Side-chain substitutions in a minibinder against an Oceanimonas rhodanese domain-containing protein

The site on this rhodanese domain-containing protein from Oceanimonas mixes nonpolar helical surface with charged side chains and a polar loop. A binder must cover the nonpolar parts while compensating any polar groups it cuts off from water. All structures and binding effects described here are predictions from modelled interfaces, not measurements.

Target sequence: MNARLLPLLLTLTTPLMAAEPVSEDANRRGPVWVDVRSAEEYQQDHLPGAVLIPHTHIARGVTERFPNRETRINLYGQDGRRSRMAMEALQALGYHRVEDFGSLSALRGSAPPAPSPRLQPAGHTLPAR

Starting sequence of the 66-residue helical binder: MEKAYDYFKGLLKGDPESMKKFIELYKKADPEEKEFVYEDLQDMLGIPEYREAFLKVMKELKKIKQ

This is the structural model for those sequences.
Amino acid sequence: MNARLLPLLLTLTTPLMAAEPVSEDANRRGPVWVDVRSAEEYQQDHLPGAVLIPHTHIARGVTERFPNRETRINLYGQDGRRSRMAMEALQALGYHRVEDFGSLSALRGSAPPAPSPRLQPAGHTLPAR
Amino acid sequence: MEKAYDYFKGLLKGDPESMKKFIELYKKADPEEKEFVYEDLQDMLGIPEYREAFLKVMKELKKIKQ
Repeated sequence: MNARLLPLLLTLTTPLMAAEPVSEDANRRGPVWVDVRSAEEYQQDHLPGAVLIPHTHIARGVTERFPNRETRINLYGQDGRRSRMAMEALQALGYHRVEDFGSLSALRGSAPPAPSPRLQPAGHTLPAR
Repeated sequence: MEKAYDYFKGLLKGDPESMKKFIELYKKADPEEKEFVYEDLQDMLGIPEYREAFLKVMKELKKIKQ
């Protein structure tokens, strides 16, 4: 009778398990900019980096792409009406970090420079370390 | 001030009081907001998690279609 207790060989794969929560990464990324206009309007001109989710699909589009209700979401539209309705819909779905920035033209007329140091051209400063 | 979307979570739970409030607020909304709410709800029927609850809501909205 061969009772092999085989030394389960320490399934302790001491390897570092990357079990980090996804929500921590979402909090570090800054806001997602969402253009709620039509695809045609978006193609003609849009805020660089903004994601297109037309307002008629805003509830489904946001819940599918950004299921974390803590995601920071900045909305804009053509004249502000579509983005305001979209904000109200998303707030009702539990997105409490959503802001309406009105129209693309107003946003560009009042938008300050991007202050993030990570976005600065890196060629001027030597990496310290 | 209450908005129809404020009752979405109650609608998902099948709460009859939330349904009554939602319908009441929908009827008072202006035509543009009614159309936006209707279209968004219809689009959300494509999400299996929401489909059963929002089909009940769409059935009620079709009765008043204003």

Each trial applies substitutions to the best binder so far, called the parent sequence, and is compared with it.

Trial 1 considers E32W, D43N and I47Q, which together are predicted to worsen binding greatly. In the parent sequence, E32 forms a salt bridge with target R81, D43 hydrogen bonds to target H57, and both D43 and I47 lie against target R60. The variant cannot be placed reliably on the target. Removing negative charge beside the arginines is a plausible cause, although the three effects cannot be separated.

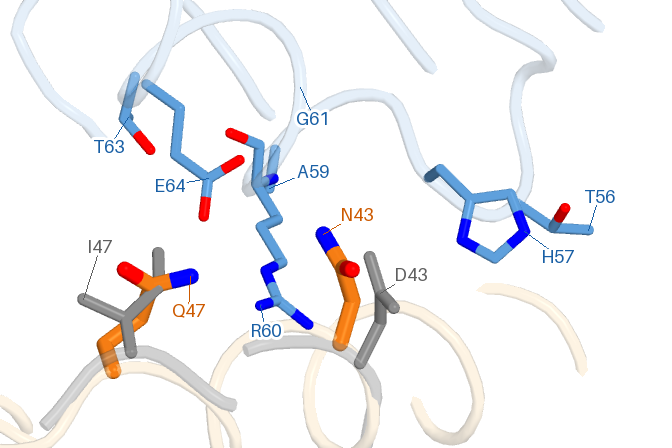
D43N and I47Q, laid onto the parent pose near target H57 and R60, with old side chains gray, new ones orange and target residues blue. These views use one predicted model apiece and draw its polar contacts as dashes; the discussion ignores those that don't recur across predictions.

In trial 2, F8I, E33V and I47D seem to diminish predicted affinity sharply. Beforehand, binder F8 rests on target L93, binder E33 grazes target M85, and binder I47 meets target R60. No dependable binding mode emerges afterwards. Aspartate could in principle pair with the arginine, but it offers much less nonpolar surface than isoleucine.

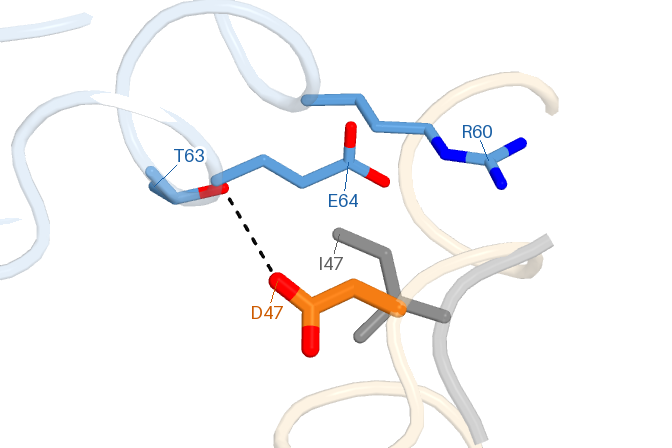
I47D beside target R60, T63 and E64.

In trial 3, the binder is changed by F8I alone, and a large enhancement of predicted binding follows. Where phenylalanine in the first helix contacts target L93, isoleucine contacts both A92 and L93, and binder E33 now settles against target M85. The smaller, branched side chain may let the helices sit closer. This also points to E33V, I47D or both as the liability in trial 2. F8I is carried forward.

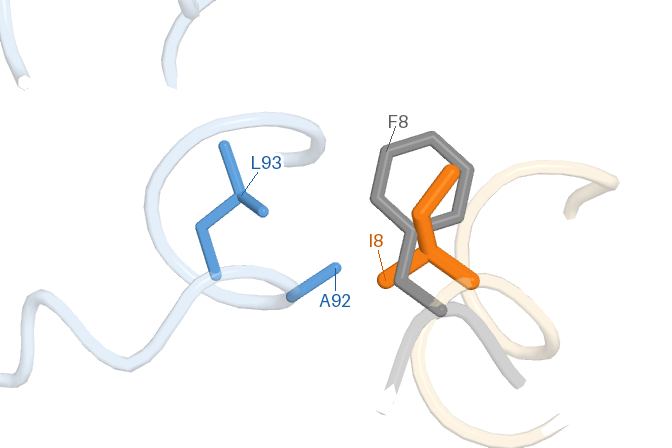
F8I beside target A92 and L93.

Trial 4 assesses the Y5F, P16E and D40L variant, whose modelled binding is weaker than that of the parent sequence. Binder D40, in the third helix, hydrogen bonds to the target backbone at T56, I58 and A59. Leucine loses these bonds and keeps only packing against A59, a likely source of the decline. Binder F5 retains target A89 and adds E88, while position 16 has no lasting contact in either form. Nearby packing also changes, with binder F36 trading target I58 for T56, and binder E32 and E33 leaving target M85.

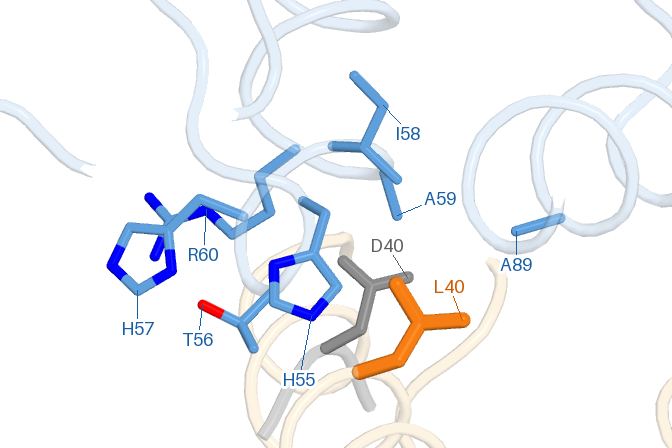
D40L beside target T56, I58 and A59.

Trial 5 considers E32H, E39L and G46Y, which are expected to worsen binding severely. All three lie in the binder's third helix, where E32 pairs with target R81 and touches M85, E39 leans on target T56, and G46 only brushes target R60. The variant's position on the target is uncertain. A mostly neutral histidine would forfeit the salt bridge, and tyrosine may be too bulky for the space around glycine.

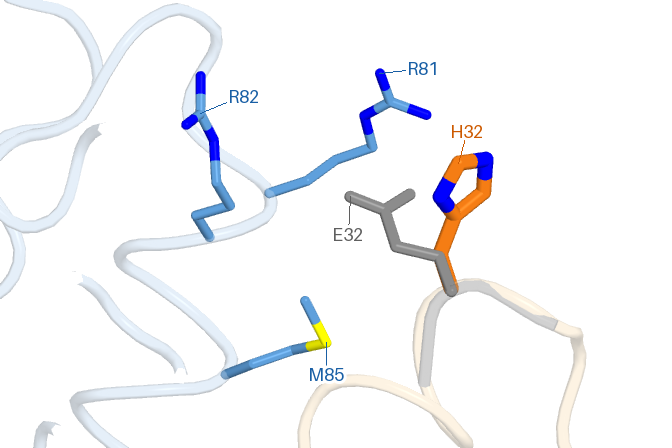
E32H, laid onto the parent pose near target R81, R82 and M85.

In trial 6, K3R, K9R and F36L seem to diminish computed affinity greatly. Binder F36 ordinarily sits among target H55, I58, M85 and A89, while binder K3 forms a salt bridge with target E88 and binder K9 scarcely reaches target A92. The variant yields no trustworthy complex. Both lysine substitutions preserve charge, so suspicion falls on the loss of the aromatic ring, though F36L is not tested alone.

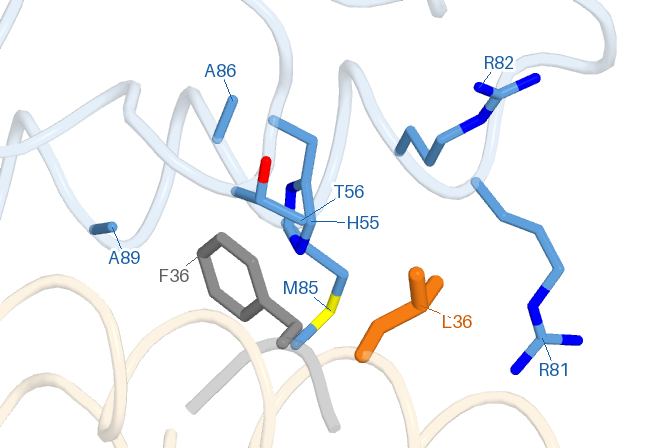
F36L among target H55, M85 and A89.

In trial 7, the binder is changed by Y26F, and what follows is a large impairment of predicted binding. Binder Y26, in the second helix, has no persistent target contact, yet removing its hydroxyl leaves no well-defined bound arrangement. The contacts do not explain this result, although a role in the binder's own fold is possible.

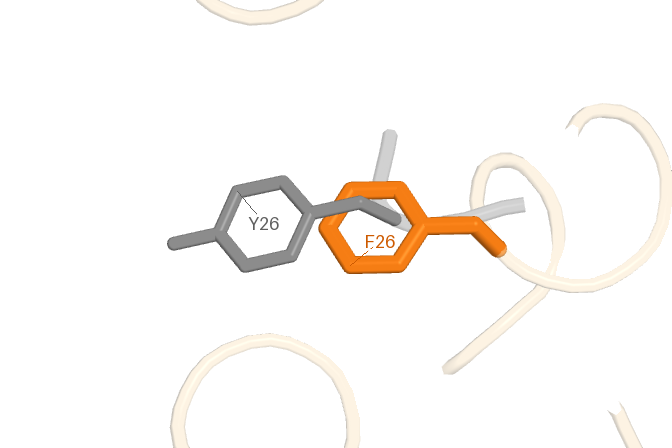
Y26F, with no target residue close enough to be drawn.

Trial 8 assesses the K9Q, F36Y and D43L variant, whose predicted binding is far weaker than that of the parent sequence. Its contacts cannot be assigned with confidence. Tyrosine would bring a hydroxyl into the largely nonpolar patch around target I58, M85 and A89, and leucine cannot reproduce the hydrogen bond from binder D43 to target H57. Either seems more consequential than altering the marginal contact between binder K9 and target A92.

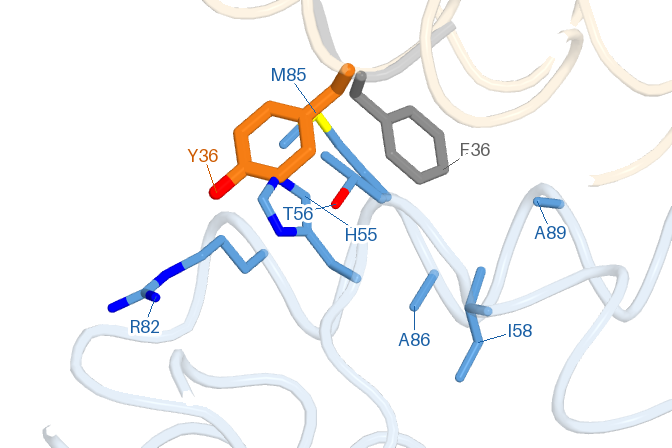
F36Y, laid onto the parent pose among target H55, I58, M85 and A89.

Trial 9 considers D40S, M44E and I47Q, which make modelled binding much worse. In the parent sequence, D40 bonds to the target backbone, M44 covers target A59 and R60, and I47 also lies along R60. No reliable placement is found for the variant. Serine may be too short to keep the aspartate's bonds, while the other substitutions put polar groups where nonpolar side chains had packed.

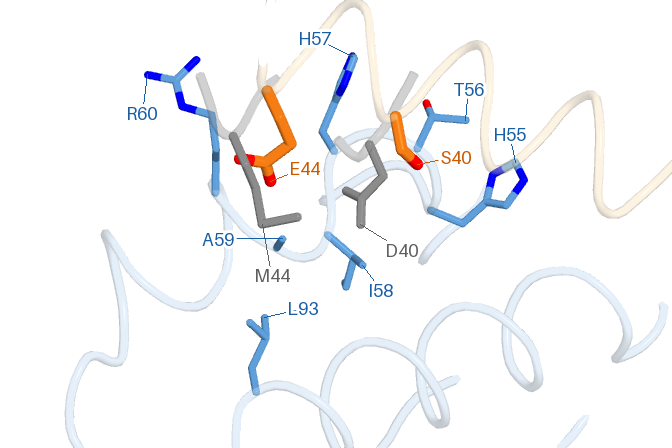
D40S and M44E near target T56, I58, A59 and R60.

In trial 10, M19L seems to diminish predicted affinity steeply. Binder M19 belongs to the second helix and makes no sustained contact with the target, but the leucine variant has no convincing bound orientation. The interface offers no explanation. A branched side chain might disturb packing within the binder.

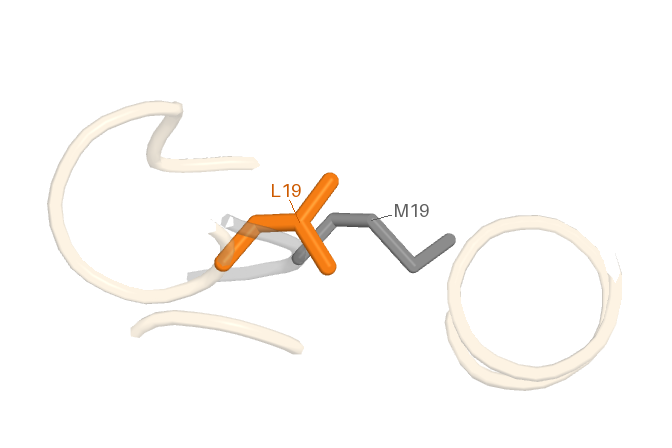
M19L, with no target residue near enough to appear.

In trial 11, the binder is changed by M1D, Y5F and L55K, and predicted binding is enhanced. Binder F5 rests on target A89 just as tyrosine does, and positions 1 and 55 have no steady target contact before or after. Elsewhere, binder F36 gains target A86 and binder D40 gains target H57, suggesting a closer fit that cannot be credited to any one substitution. The tolerance of Y5F here supports D40L as the likelier problem in trial 4. All three substitutions enter the parent sequence.

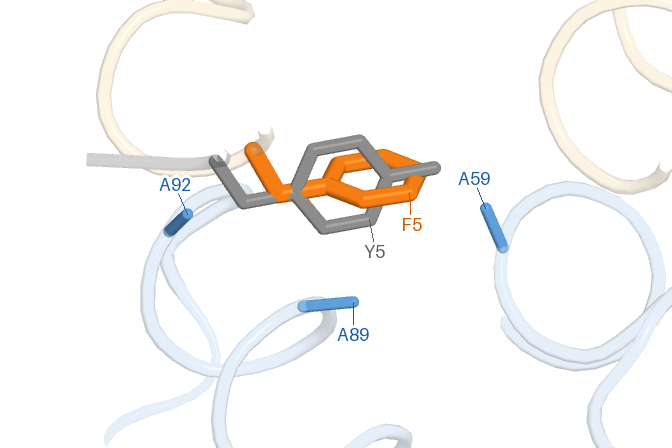
Y5F near target A59, A89 and A92.

Trial 12 assesses the F36M, E39Q and D40R variant, whose computed binding is far weaker than that of the parent sequence. The substitutions remove the ring lying between target H55 and A89, neutralize the side chain on target T56, and reverse the charge facing the backbone of target I58 and A59. No credible complex results. Arginine appears especially ill suited, because its side chain cannot accept hydrogen bonds from backbone amides.

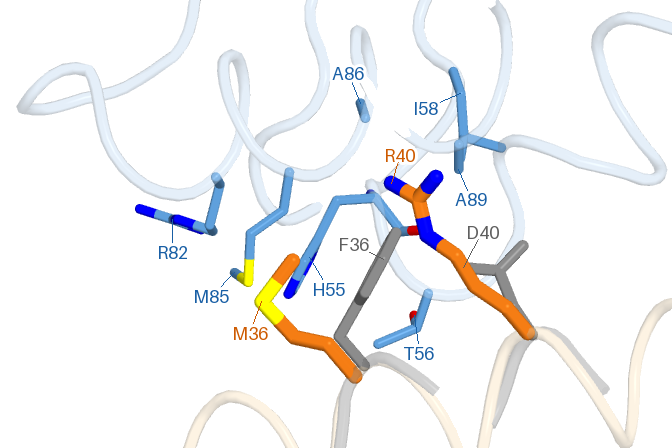
D40R and F36M, laid onto the parent pose near target H55, T56, I58 and M85.

Trial 13 considers F5V, D40V and I47Y, which are predicted to worsen binding greatly. The bound geometry is unresolved, so the reasons are inferred from the parent sequence. Valine at binder position 5 may fall short of target A89, valine at 40 has no side-chain oxygen for the backbone of target I58 and A59, and tyrosine at 47 may fit poorly against target R60.

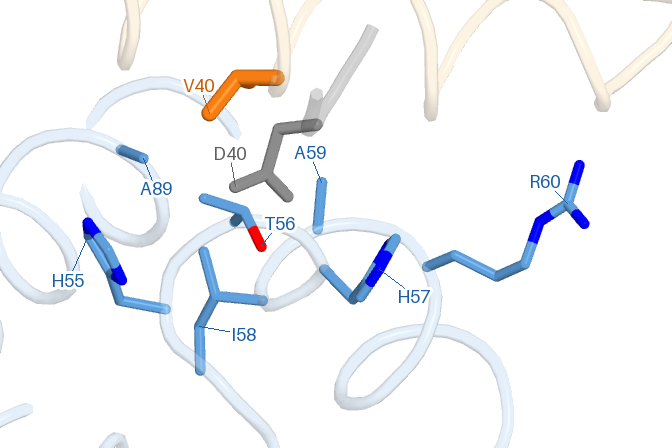
D40V beside target T56, H57, I58 and A59.

In trial 14, L12M, E39A and I64V seem to enhance predicted affinity. Binder M12 reaches target L93, which leucine does not steadily touch, extending the first helix's nonpolar contact. Binder A39 still meets target T56, so the glutamate's charge appears dispensable, and position 64 stays out of the interface. The gain comes despite binder E33 losing target M85 and binder F36 losing target A86. The methionine contact may contribute but is not isolated. All three substitutions are carried forward.

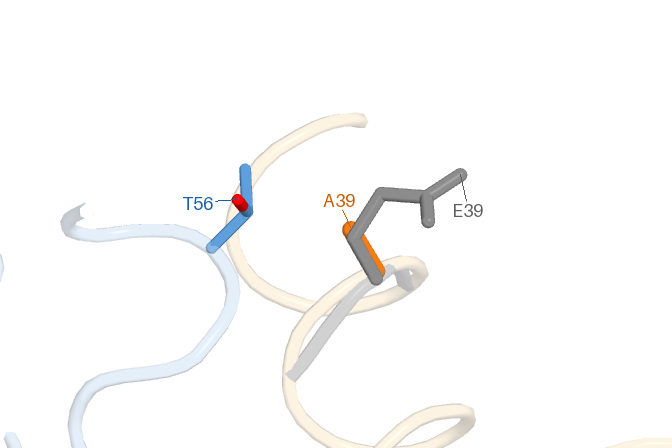
E39A beside target T56.

In trial 15, the binder is changed by L11A, D30S and P31E, and a severe impairment of modelled binding follows. Binder D30, in the loop before the third helix, forms a salt bridge with target R81 that serine cannot make. Binder L11 and P31 have no regular target contact but may support internal packing and the start of that helix. With no secure placement for the variant, these explanations remain open.

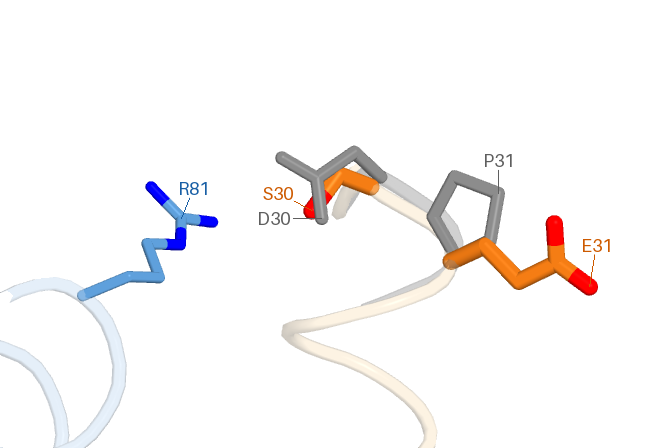
D30S and P31E, laid onto the parent pose near target R81.

Trial 16 assesses the F5D, D6N and D40N variant, whose predicted binding is far weaker than that of the parent sequence. The binder shifts on the target. Its position 5 loses target A89, position 6 loses a glancing contact with target A92, and K9 leaves target L93, although binder F36 regains target A86. Binder N40 keeps hydrogen bonds to the backbone of target I58 and A59 and also bonds to that of H55. The decline may therefore stem from placing a charge against nonpolar surface at position 5, though neutralizing D40 could also contribute.

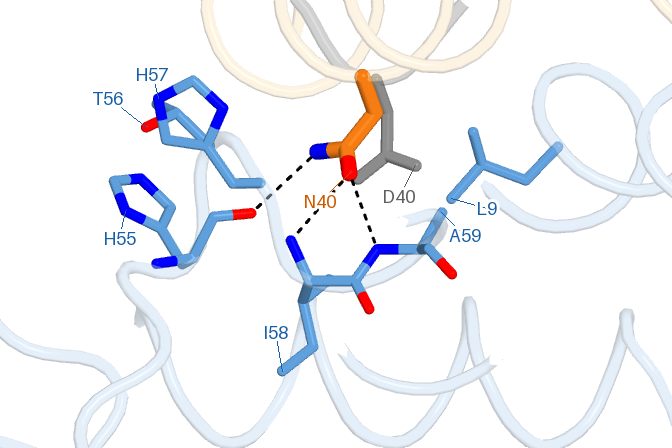
D40N near target H55, T56, I58 and A59, with the old binder laid onto the new pose.

The best design overall comes from trial 14. It carries M1D, Y5F, F8I, L12M, E39A, L55K and I64V, has a confidently modelled interface, and is predicted to bind far better than the starting sequence.

Final sequence: DEKAFDYIKGLMKGDPESMKKFIELYKKADPEEKEFVYADLQDMLGIPEYREAFKKVMKELKKVKQ

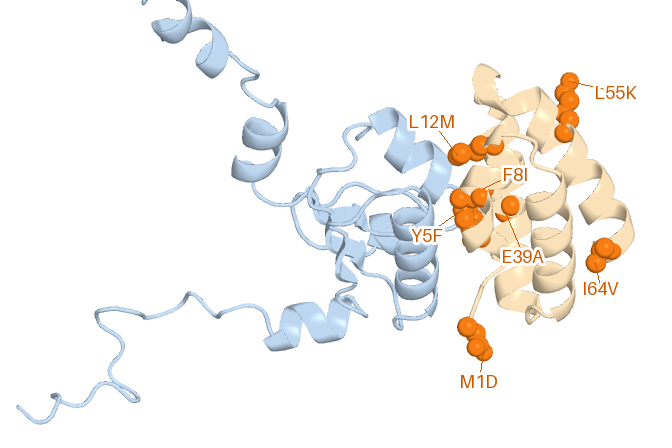
The whole final complex, with the target pale blue, the binder pale orange and side chains that differ from the start as orange spheres.

Against this target, the predictions favor a first helix with nonpolar F5, I8 and M12 covering target A89, A92 and L93. Isoleucine in place of phenylalanine at position 8 is the only gain traced to a single substitution. In the third helix, they favor F36 against target H55, I58, M85 and A89, and a short hydrogen-bond acceptor, D40, facing the backbone of target I58 and A59. Alanine suffices at binder position 39, while nonpolar M44 and I47 cover target A59 and R60. Complementary charges surround this core, with binder D30 and E32 at target R81, binder D43 at target R60 and H57, and binder K3 at target E88.

The predictions disfavor replacing binder F36 or D40, removing the acids that face the target's arginines, and putting polar residues at binder positions 5, 44 or 47, although this evidence comes from combined substitutions. They also favor retaining binder M19 and Y26, where even conservative single substitutions greatly weaken predicted binding despite the absence of steady target contact.